# Changing a nanobody against a Streptomyces thioredoxin-domain protein

The target was a thioredoxin domain-containing protein from Streptomyces, possibly one domain of a longer chain. Its site combined a largely nonpolar helical surface with neighboring loops and a few charged side chains.

Target sequence: MAVTPLTSLSAFEQAIAGGTPAVVGFCATWAGLCRAIGPVFERYSELPEFTETVGFYRVDIDEAAAVARRADVGPVPVFMAFREGTRIAESVAPDPGSLRELIAKVSTMGTP

Starting nanobody: QVQLQESGGGLVQAGSSLRLACAATGSFLGSTIPGWYRQAPGKQRGMVAIIFSSGDTFYADSVKGRFTISRDNAKNTVYLQMNSLKPEDTATYYCHAIDFSRPDAHFTDPEYWGQGTQVTVSS

Folding the sequences together gives this model.
């Protein structure tokens, strides 16, 4: 519900351009690890401590291959954080604790 | 090759408890992320609970607080303790194991699924 799908390069570039950190989850529907961590990412996007400090996005690498290429996506799942168009963090195949840690860390960077 | 076998299903009254077990052949559970999924008639198979290799657990909202997933590596078995059962919990329950040593493995590959065990909760 709080995670916004990105299906085009223009939507992706717009999502990552702002001062509020954007956390983008890159996944594929066939990948078991994506099926495990995806619901966790959705749940974290709904936590009050993150809802106004982090933008939450997802990219299906098969449906939006151009975005996956632009972000230089390798193995999925991978979560990347961006601010002002620049990648500031990355976590490949995280467990729930590591994913929460990445989100929490970047959530402090968007405050003026 | 992995083989998973579920057991512990049955017909119970609302408010009852059941404990499902998923026994695996070999010692593979240490290198996988096991989980329980369920499918009611006419519905898609949905996640119920997952236990990550870190020990972190994750539950569907509909079962949180009532169900507990656990693993016993010595017995190569994953459990689902189901308390305060409701008629809406009626489904076939499937054990699944994600092999994180094989990132190209597909979620639907049948070798990573058990055959299912029926749970029926009467009101």
């Amino acid at each position: 519900m709080a995670v916004t799908p990105l299906t085009s390069l223009s939507a992706f570039e717009q999502a990552i351009a702002g001062g509020t950190p954007a956390v983008v989850g890159f996944c594929a529907t066939w990948a078991g690890l994506c099926r495990a961590i995806g619901p966790v990412f959705e749940r974290y996007s709904e936590l009050p401590e993150f809802t106004e400090t982090v933008g939450f996005y997802r990219v299906d690498i098969d449906e939006a291959a151009a975005v996956a290429r632009r972000a230089d996506v390798g193995p999925v799942p991978v979560f990347m954080a961006f601010r002002e168009g620049t990648r500031i963090a990355e976590s490949v195949a995280p467990d729930p604790g590591s994913l929460r840690e990445l989100i929490a860390k970047v959530s402090t960077m968007g405050t003026p | 090759q992995v083989q998973l076998q579920e057991s512990g299903g049955g017909l119970v009254q609302a408010g009852s408890s059941l404990r499902l077990a998923c026994a695996a052949t070999g010692s593979f559970l240490g290198s996988t992320i096991p989980g329980w999924y369920r499918q009611a008639p006419g519905k898609q198979r949905g996640m119920v609970a997952i236990i990550f290799s870190s020990g972190d657990t994750f539950y569907a909202d509909s079962v949180k607080g009532r169900f507990t997933i656990s693993r016993d590596n010595a017995k190569n078995t994953v459990y689902l303790q189901m308390n305060s059962l409701k008629p809406e919990d009626t489904a076939t329950y499937y054990c699944h194991a994600i092999d994180f040593s094989r990132p190209d493995a597909h979620f639907t590959d049948p070798e990573y699924w058990g055959q299912g065990t029926q749970v029926t909760v009467s009101s």

Every structure and binding outcome here was computed, not measured. Numbering runs sequentially along each chain, without an antibody scheme.

The nanobody's CDR2 loop lay against target Ala36 to Arg43 and Asp95 to Gly97, while CDR3 met target Trp30 to Arg35. Each candidate was compared with the reference, the best design up to that point. Changed residues always belong to the binder, and the residues they touch to the target.

## I98R/F100G

In CDR3, Ile98 rested on target Gly32 and Leu33, and Phe100 on Leu33. The reference was predicted to bind far better than this candidate. No reliable pose emerged, perhaps because a charge and a glycine replaced the nonpolar cover over Leu33.

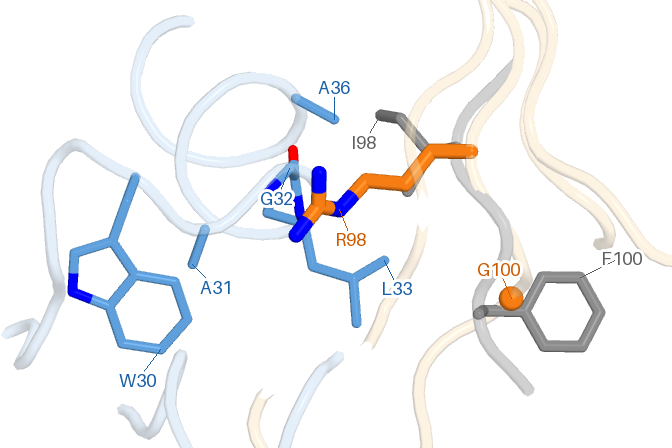
I98R/F100G overlaid on the reference pose near target Gly32 and Leu33, with old side chains gray, new ones orange and target residues blue. The close-ups each come from a single predicted structure, whose polar contacts are dashed; the text counts only contacts that most of the models share.

## I50F/H106Y

Ile50 in CDR2 touched target Ala36, and His106 in CDR3 touched Trp30. With both enlarged, predicted affinity fell steeply. The candidate could not be placed confidently, so crowding was only a possible explanation.

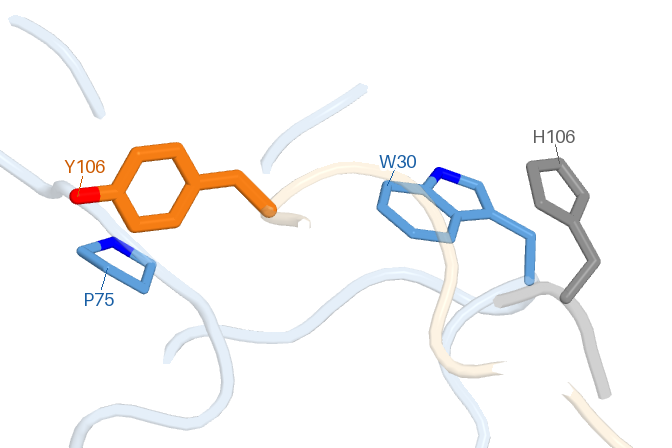
H106Y overlaid on the reference pose beside target Trp30 and Pro75.

## F52W/R102F

Phe52 in CDR2 sat against target Ala36, Ile37, Val40 and Pro96, while Arg102 in CDR3 had no steady partner. The modelled complex was tighter, and this candidate became the reference.

Trp52 kept those contacts and added Asp95, its larger ring plausibly covering the patch better. Phe102 made no lasting contact, but CDR3 rearranged: binder Glu111 gained a salt bridge to target Arg35, while binder His106 and the Phe107 backbone let go of target Trp30. Neither change could take sole credit.

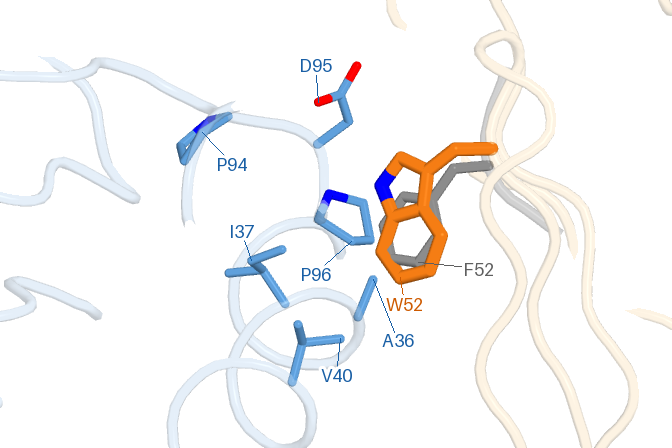
F52W among target Ala36, Ile37, Val40, Asp95 and Pro96.

## S54D/T108V

Ser54 in CDR2 lay against target Asp95, and Thr108 in CDR3 grazed Trp30. The affinity prediction pointed sharply down. Val108 settled onto Trp30, but Asp54 put a negative charge beside Asp95, and repulsion probably outweighed the added packing.

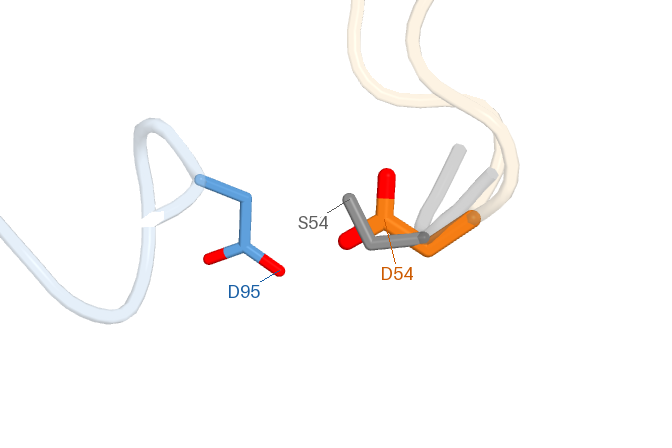
S54D beside target Asp95.

## D56W/F107H

Asp56 in CDR2 touched target Pro96 and hydrogen-bonded to the Gly97 backbone, despite the like charge of nearby Asp95. Phe107 touched target Trp30, Gly74 and Pro75. Against the reference, this was predicted to be the weaker binder.

The pose changed. Trp56 lost the hydrogen bond and took up the patch Trp52 had covered, while His107 kept only Pro75. The two tryptophans may have competed for one surface.

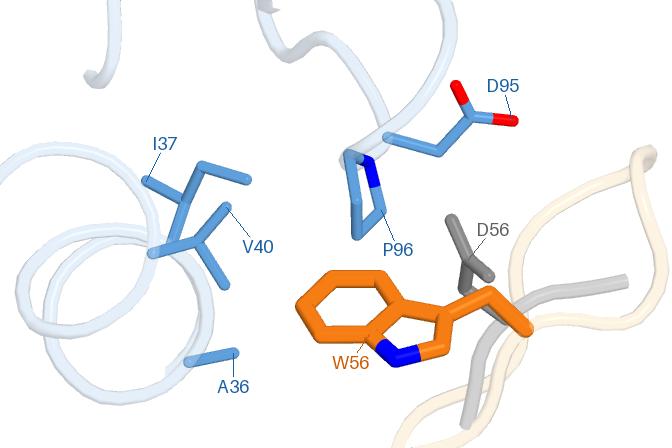
D56W near target Ala36, Ile37, Val40, Asp95 and Pro96, with the old binder overlaid on the new pose.

## D56N/F58W

Asp56 bonded to the target's Gly97 backbone, and Phe58, also in CDR2, lay across Pro39, Val40 and Arg43. After these changes, the target was expected to be bound far less well. No trustworthy pose was found, leaving it unclear whether the lost charge or the larger ring mattered more.

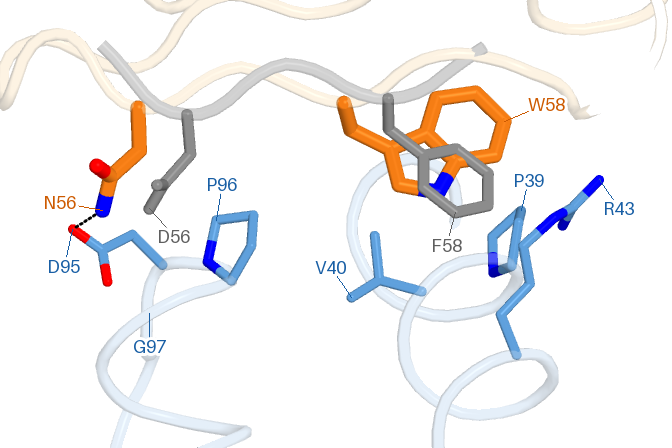
D56N/F58W near target Pro39, Val40, Arg43 and Asp95 to Gly97.

## P110K

Pro110 in CDR3 had no steady target contact. With lysine there, the candidate was predicted to outperform the reference, and replaced it.

Lys110 made no steady contact either, but neighboring Asp109 gained hydrogen bonds to the backbone of target Gly32 and Leu33. Its packing on Leu33 was lost, as was that of binder Phe107 on target Trp30. Removing the rigid proline probably let the loop bring a carboxylate to the start of the helix, where backbone NH groups often lack partners.

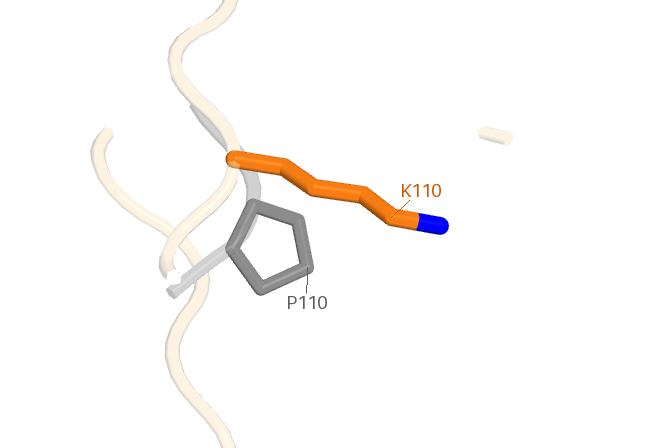
P110K, with no target residue close enough to be drawn.

## F107L/D109E

Phe107 now touched target Leu33, Pro75 and Val76, while Asp109 touched Ala31 and bonded to the Gly32 and Leu33 backbone. Predicted affinity rose, and both changes were carried forward.

Leu107 kept Leu33 and Pro75. Glu109 preserved its predecessor's contacts and added packing on Leu33. Its extra methylene may have helped, though the two changes were not tested separately.

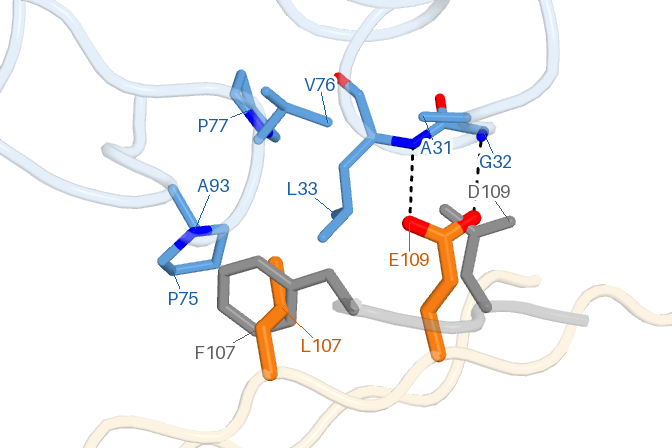
F107L/D109E near target Ala31, Gly32, Leu33, Pro75 and Val76.

## D56E/I98R

Asp56 sat by target Asp95, Pro96 and Gly97, and Ile98 by Gly32 and Leu33. The modelled complex was much looser than the reference.

Glu56 kept the same contacts, and Arg98 touched Leu33 and bonded to the Val76 backbone. However, the pose shifted, and despite some new packing, binder Phe58 left target Pro39, Val40 and Arg43. Accommodating the long arginine may have displaced CDR2.

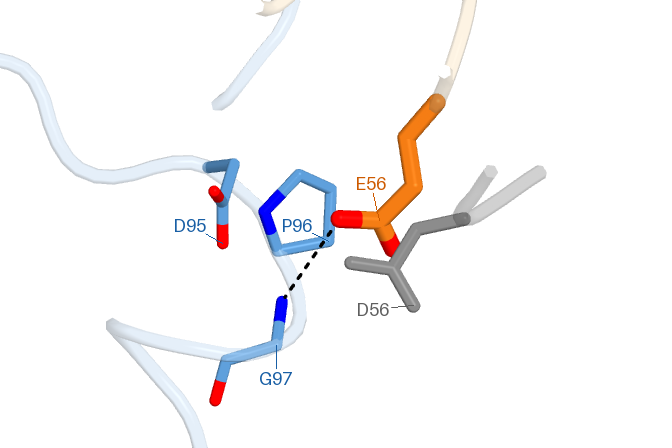
D56E beside target Asp95, Pro96 and Gly97.

## D56K/F58H

Asp56 lay near target Asp95, and Phe58 covered Pro39, Val40 and Arg43. The computed verdict was a large drop in affinity, with no dependable pose. Lysine might have attracted Asp95, but it cannot accept a backbone hydrogen bond, and histidine offered a smaller, more polar ring.

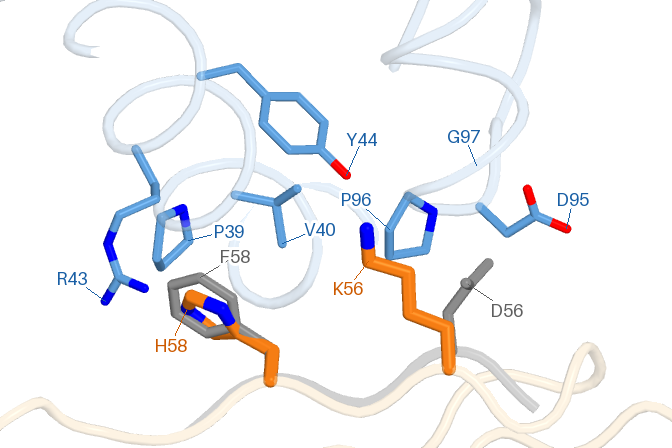
D56K/F58H overlaid on the reference pose near target Pro39, Val40, Arg43 and Asp95.

## W52R/E111Q

Trp52 covered the patch around target Ile37 and Pro96, while Glu111 touched Gly32 and paired with Arg35. Versus the reference, this was predicted to be a far weaker binder. Its placement was uncertain, plausibly because it both charged a nonpolar contact and removed a salt bridge.

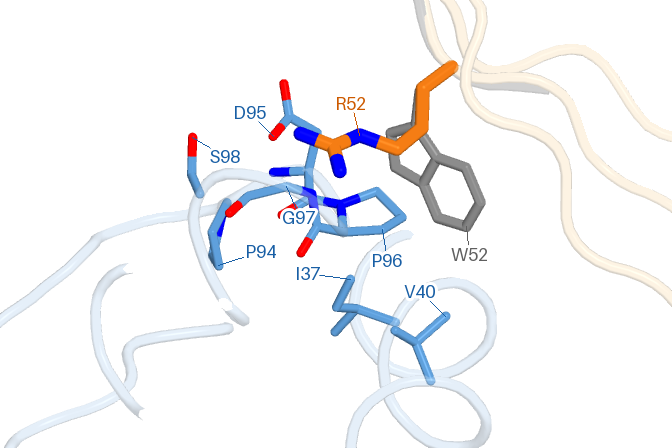
W52R overlaid on the reference pose near target Ile37, Val40, Asp95 and Pro96.

## I33F/F58I

The binder's Ile33, in CDR1, brushed the target's Leu33, and Phe58 lay on Pro39, Val40 and Arg43. Following these changes, much poorer binding was expected.

Phe33 packed against Leu33 and Ala36, Ile58 kept its predecessor's partners, and binder Glu111 left target Gly32. These contacts did not readily explain so large a loss.

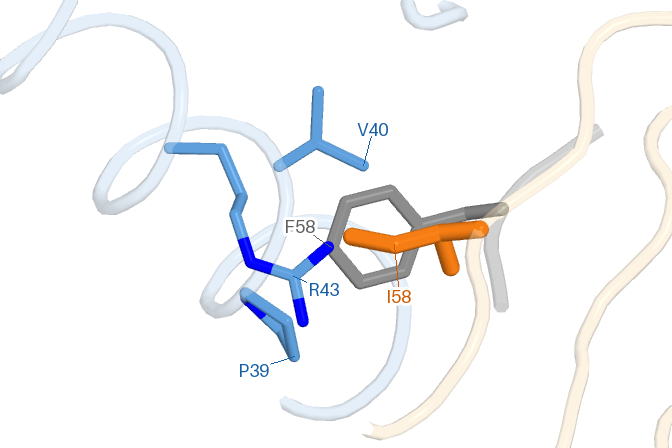
F58I against target Pro39, Val40 and Arg43.

## D56E/L107W

Asp56 met target Pro96 and Gly97, and Leu107 touched Leu33 and Pro75. The reference was predicted to remain the better binder by a wide margin.

Glu56 again kept its contacts, and Trp107 added Ala93, but binder Phe102 and Glu111 lost target Val92 and Gly32, respectively. The bulky ring may have disturbed CDR3, though Glu56, present in both this and an earlier large loss, was also suspect.

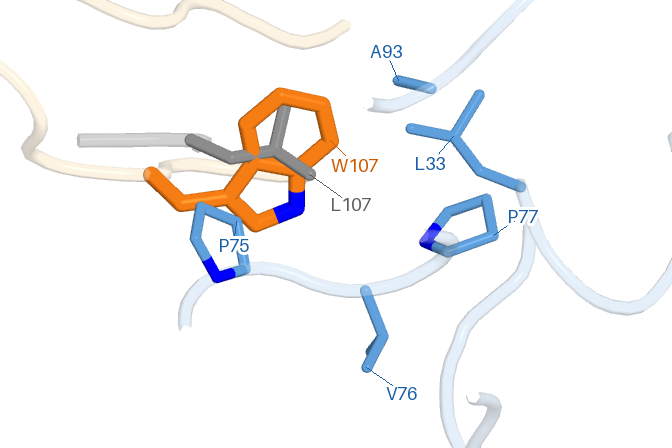
L107W near target Leu33, Pro75 and Ala93.

## F28S/F100G

Phe28 in CDR1 had no steady partner, and Phe100 rested on target Leu33. Predicted affinity decreased.

Ser28 stayed out of contact, and Gly100 only skimmed Leu33. Binder Glu109 traded packing on target Leu33 for Gly32, and binder Phe102 and Glu111 lost packing too. Removing the ring probably loosened CDR3 around Leu33.

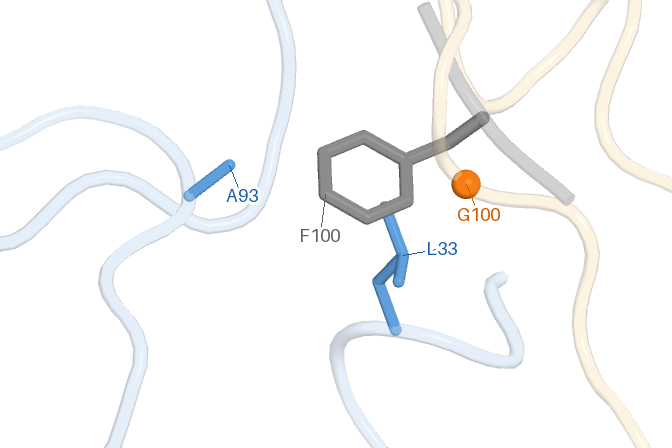
F100G near target Leu33 and Ala93.

## F58K/F100W

Phe58 spanned target Pro39, Val40 and Arg43, and Phe100 touched Leu33. This complex was modelled as binding far less tightly.

Trp100 kept Leu33 and added Ala93, but Lys58 held only Pro39. A flexible, positive side chain probably made a poor substitute for a ring near Val40 and Arg43.

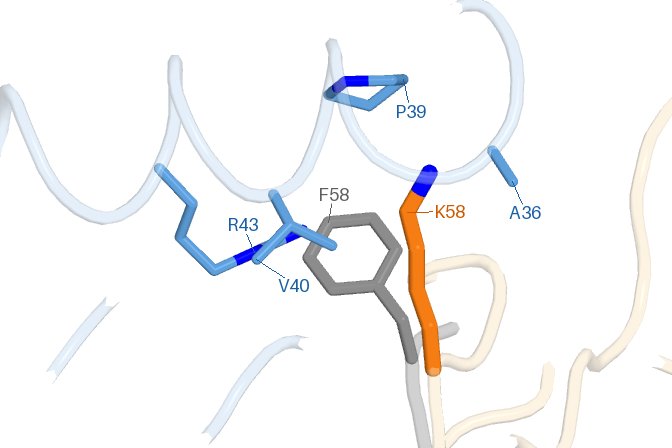
F58K near target Pro39, Val40 and Arg43.

## I33V/P34L

In CDR1, the binder's Ile33 brushed the target's Leu33, and Pro34 had no steady contact. The affinity prediction pointed up, making this the reference.

Val33 lightly touched Leu33 and Ala36, and Leu34 had no steady partner. Binder Leu107 gained target Ala93, while binder Glu111 left Gly32. The benefit may have been indirect, through the nanobody's own packing.

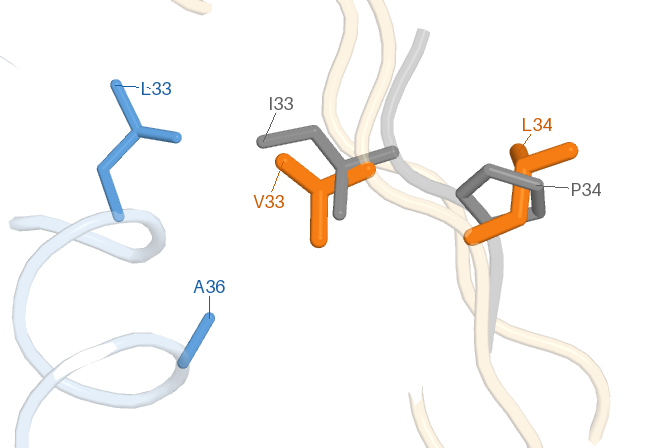
I33V/P34L near target Leu33 and Ala36.

## W52L/I98W

Trp52 covered target Ala36, Ile37, Val40, Asp95 and Pro96, and Ile98 touched Gly32 and Leu33. Beside the reference, this was predicted to be much the weaker binder. No convincing pose emerged; leucine may have underfilled one patch while tryptophan crowded the other.

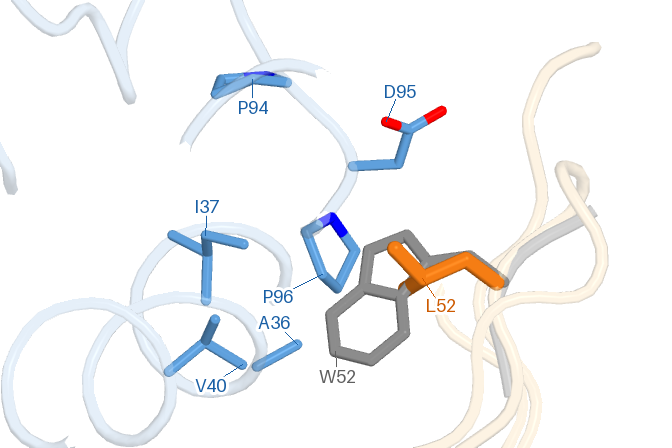
W52L overlaid on the reference pose near target Ala36, Ile37, Val40 and Pro96.

## The resulting design

The best design carried I33V/P34L/F52W/R102F/F107L/D109E/P110K. It had a confidently modelled interface and was predicted to bind far better than the starting nanobody.

Final sequence: QVQLQESGGGLVQAGSSLRLACAATGSFLGSTVLGWYRQAPGKQRGMVAIIWSSGDTFYADSVKGRFTISRDNAKNTVYLQMNSLKPEDTATYYCHAIDFSFPDAHLTEKEYWGQGTQVTVSS

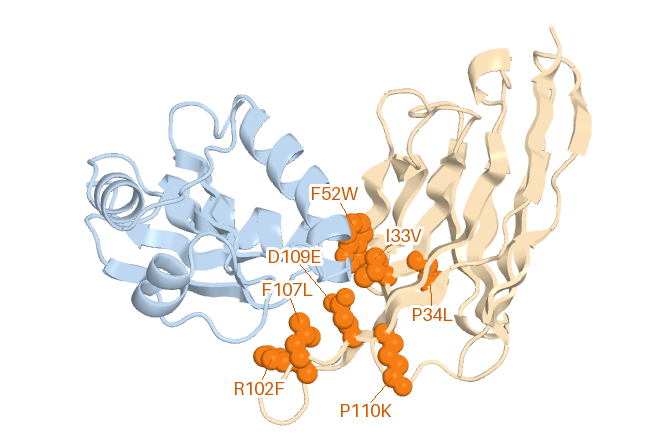
The final complex, with the target pale blue, the binder pale orange and changed side chains as orange spheres.

## What this target wants

In CDR2, the predictions favored tryptophan at 52 over target Ala36, Ile37, Val40 and Pro96, and phenylalanine at 58 over Pro39, Val40 and Arg43. They also favored keeping Ile50 against target Ala36, Ser54 hydrogen-bonded to Asp95, and Asp56 bonded to the Gly97 backbone.

In CDR3, they favored nonpolar Ile98, Phe100 and Leu107 around target Leu33, with Phe102 reaching Pro75 and Val92. Acidic side chains suited specific partners: Glu109 for the target's Gly32 and Leu33 backbone, Glu111 for its Arg35, and framework Asp61 for its Arg43. Replacing binder prolines 110 and 34 accompanied predicted gains without direct contact.

The predictions argued against another negative charge beside target Asp95, positive charges at binder positions 52, 58 and 98, and extra bulk at 50, 98 or 107. Most changes came in pairs, so these preferences remain inferences.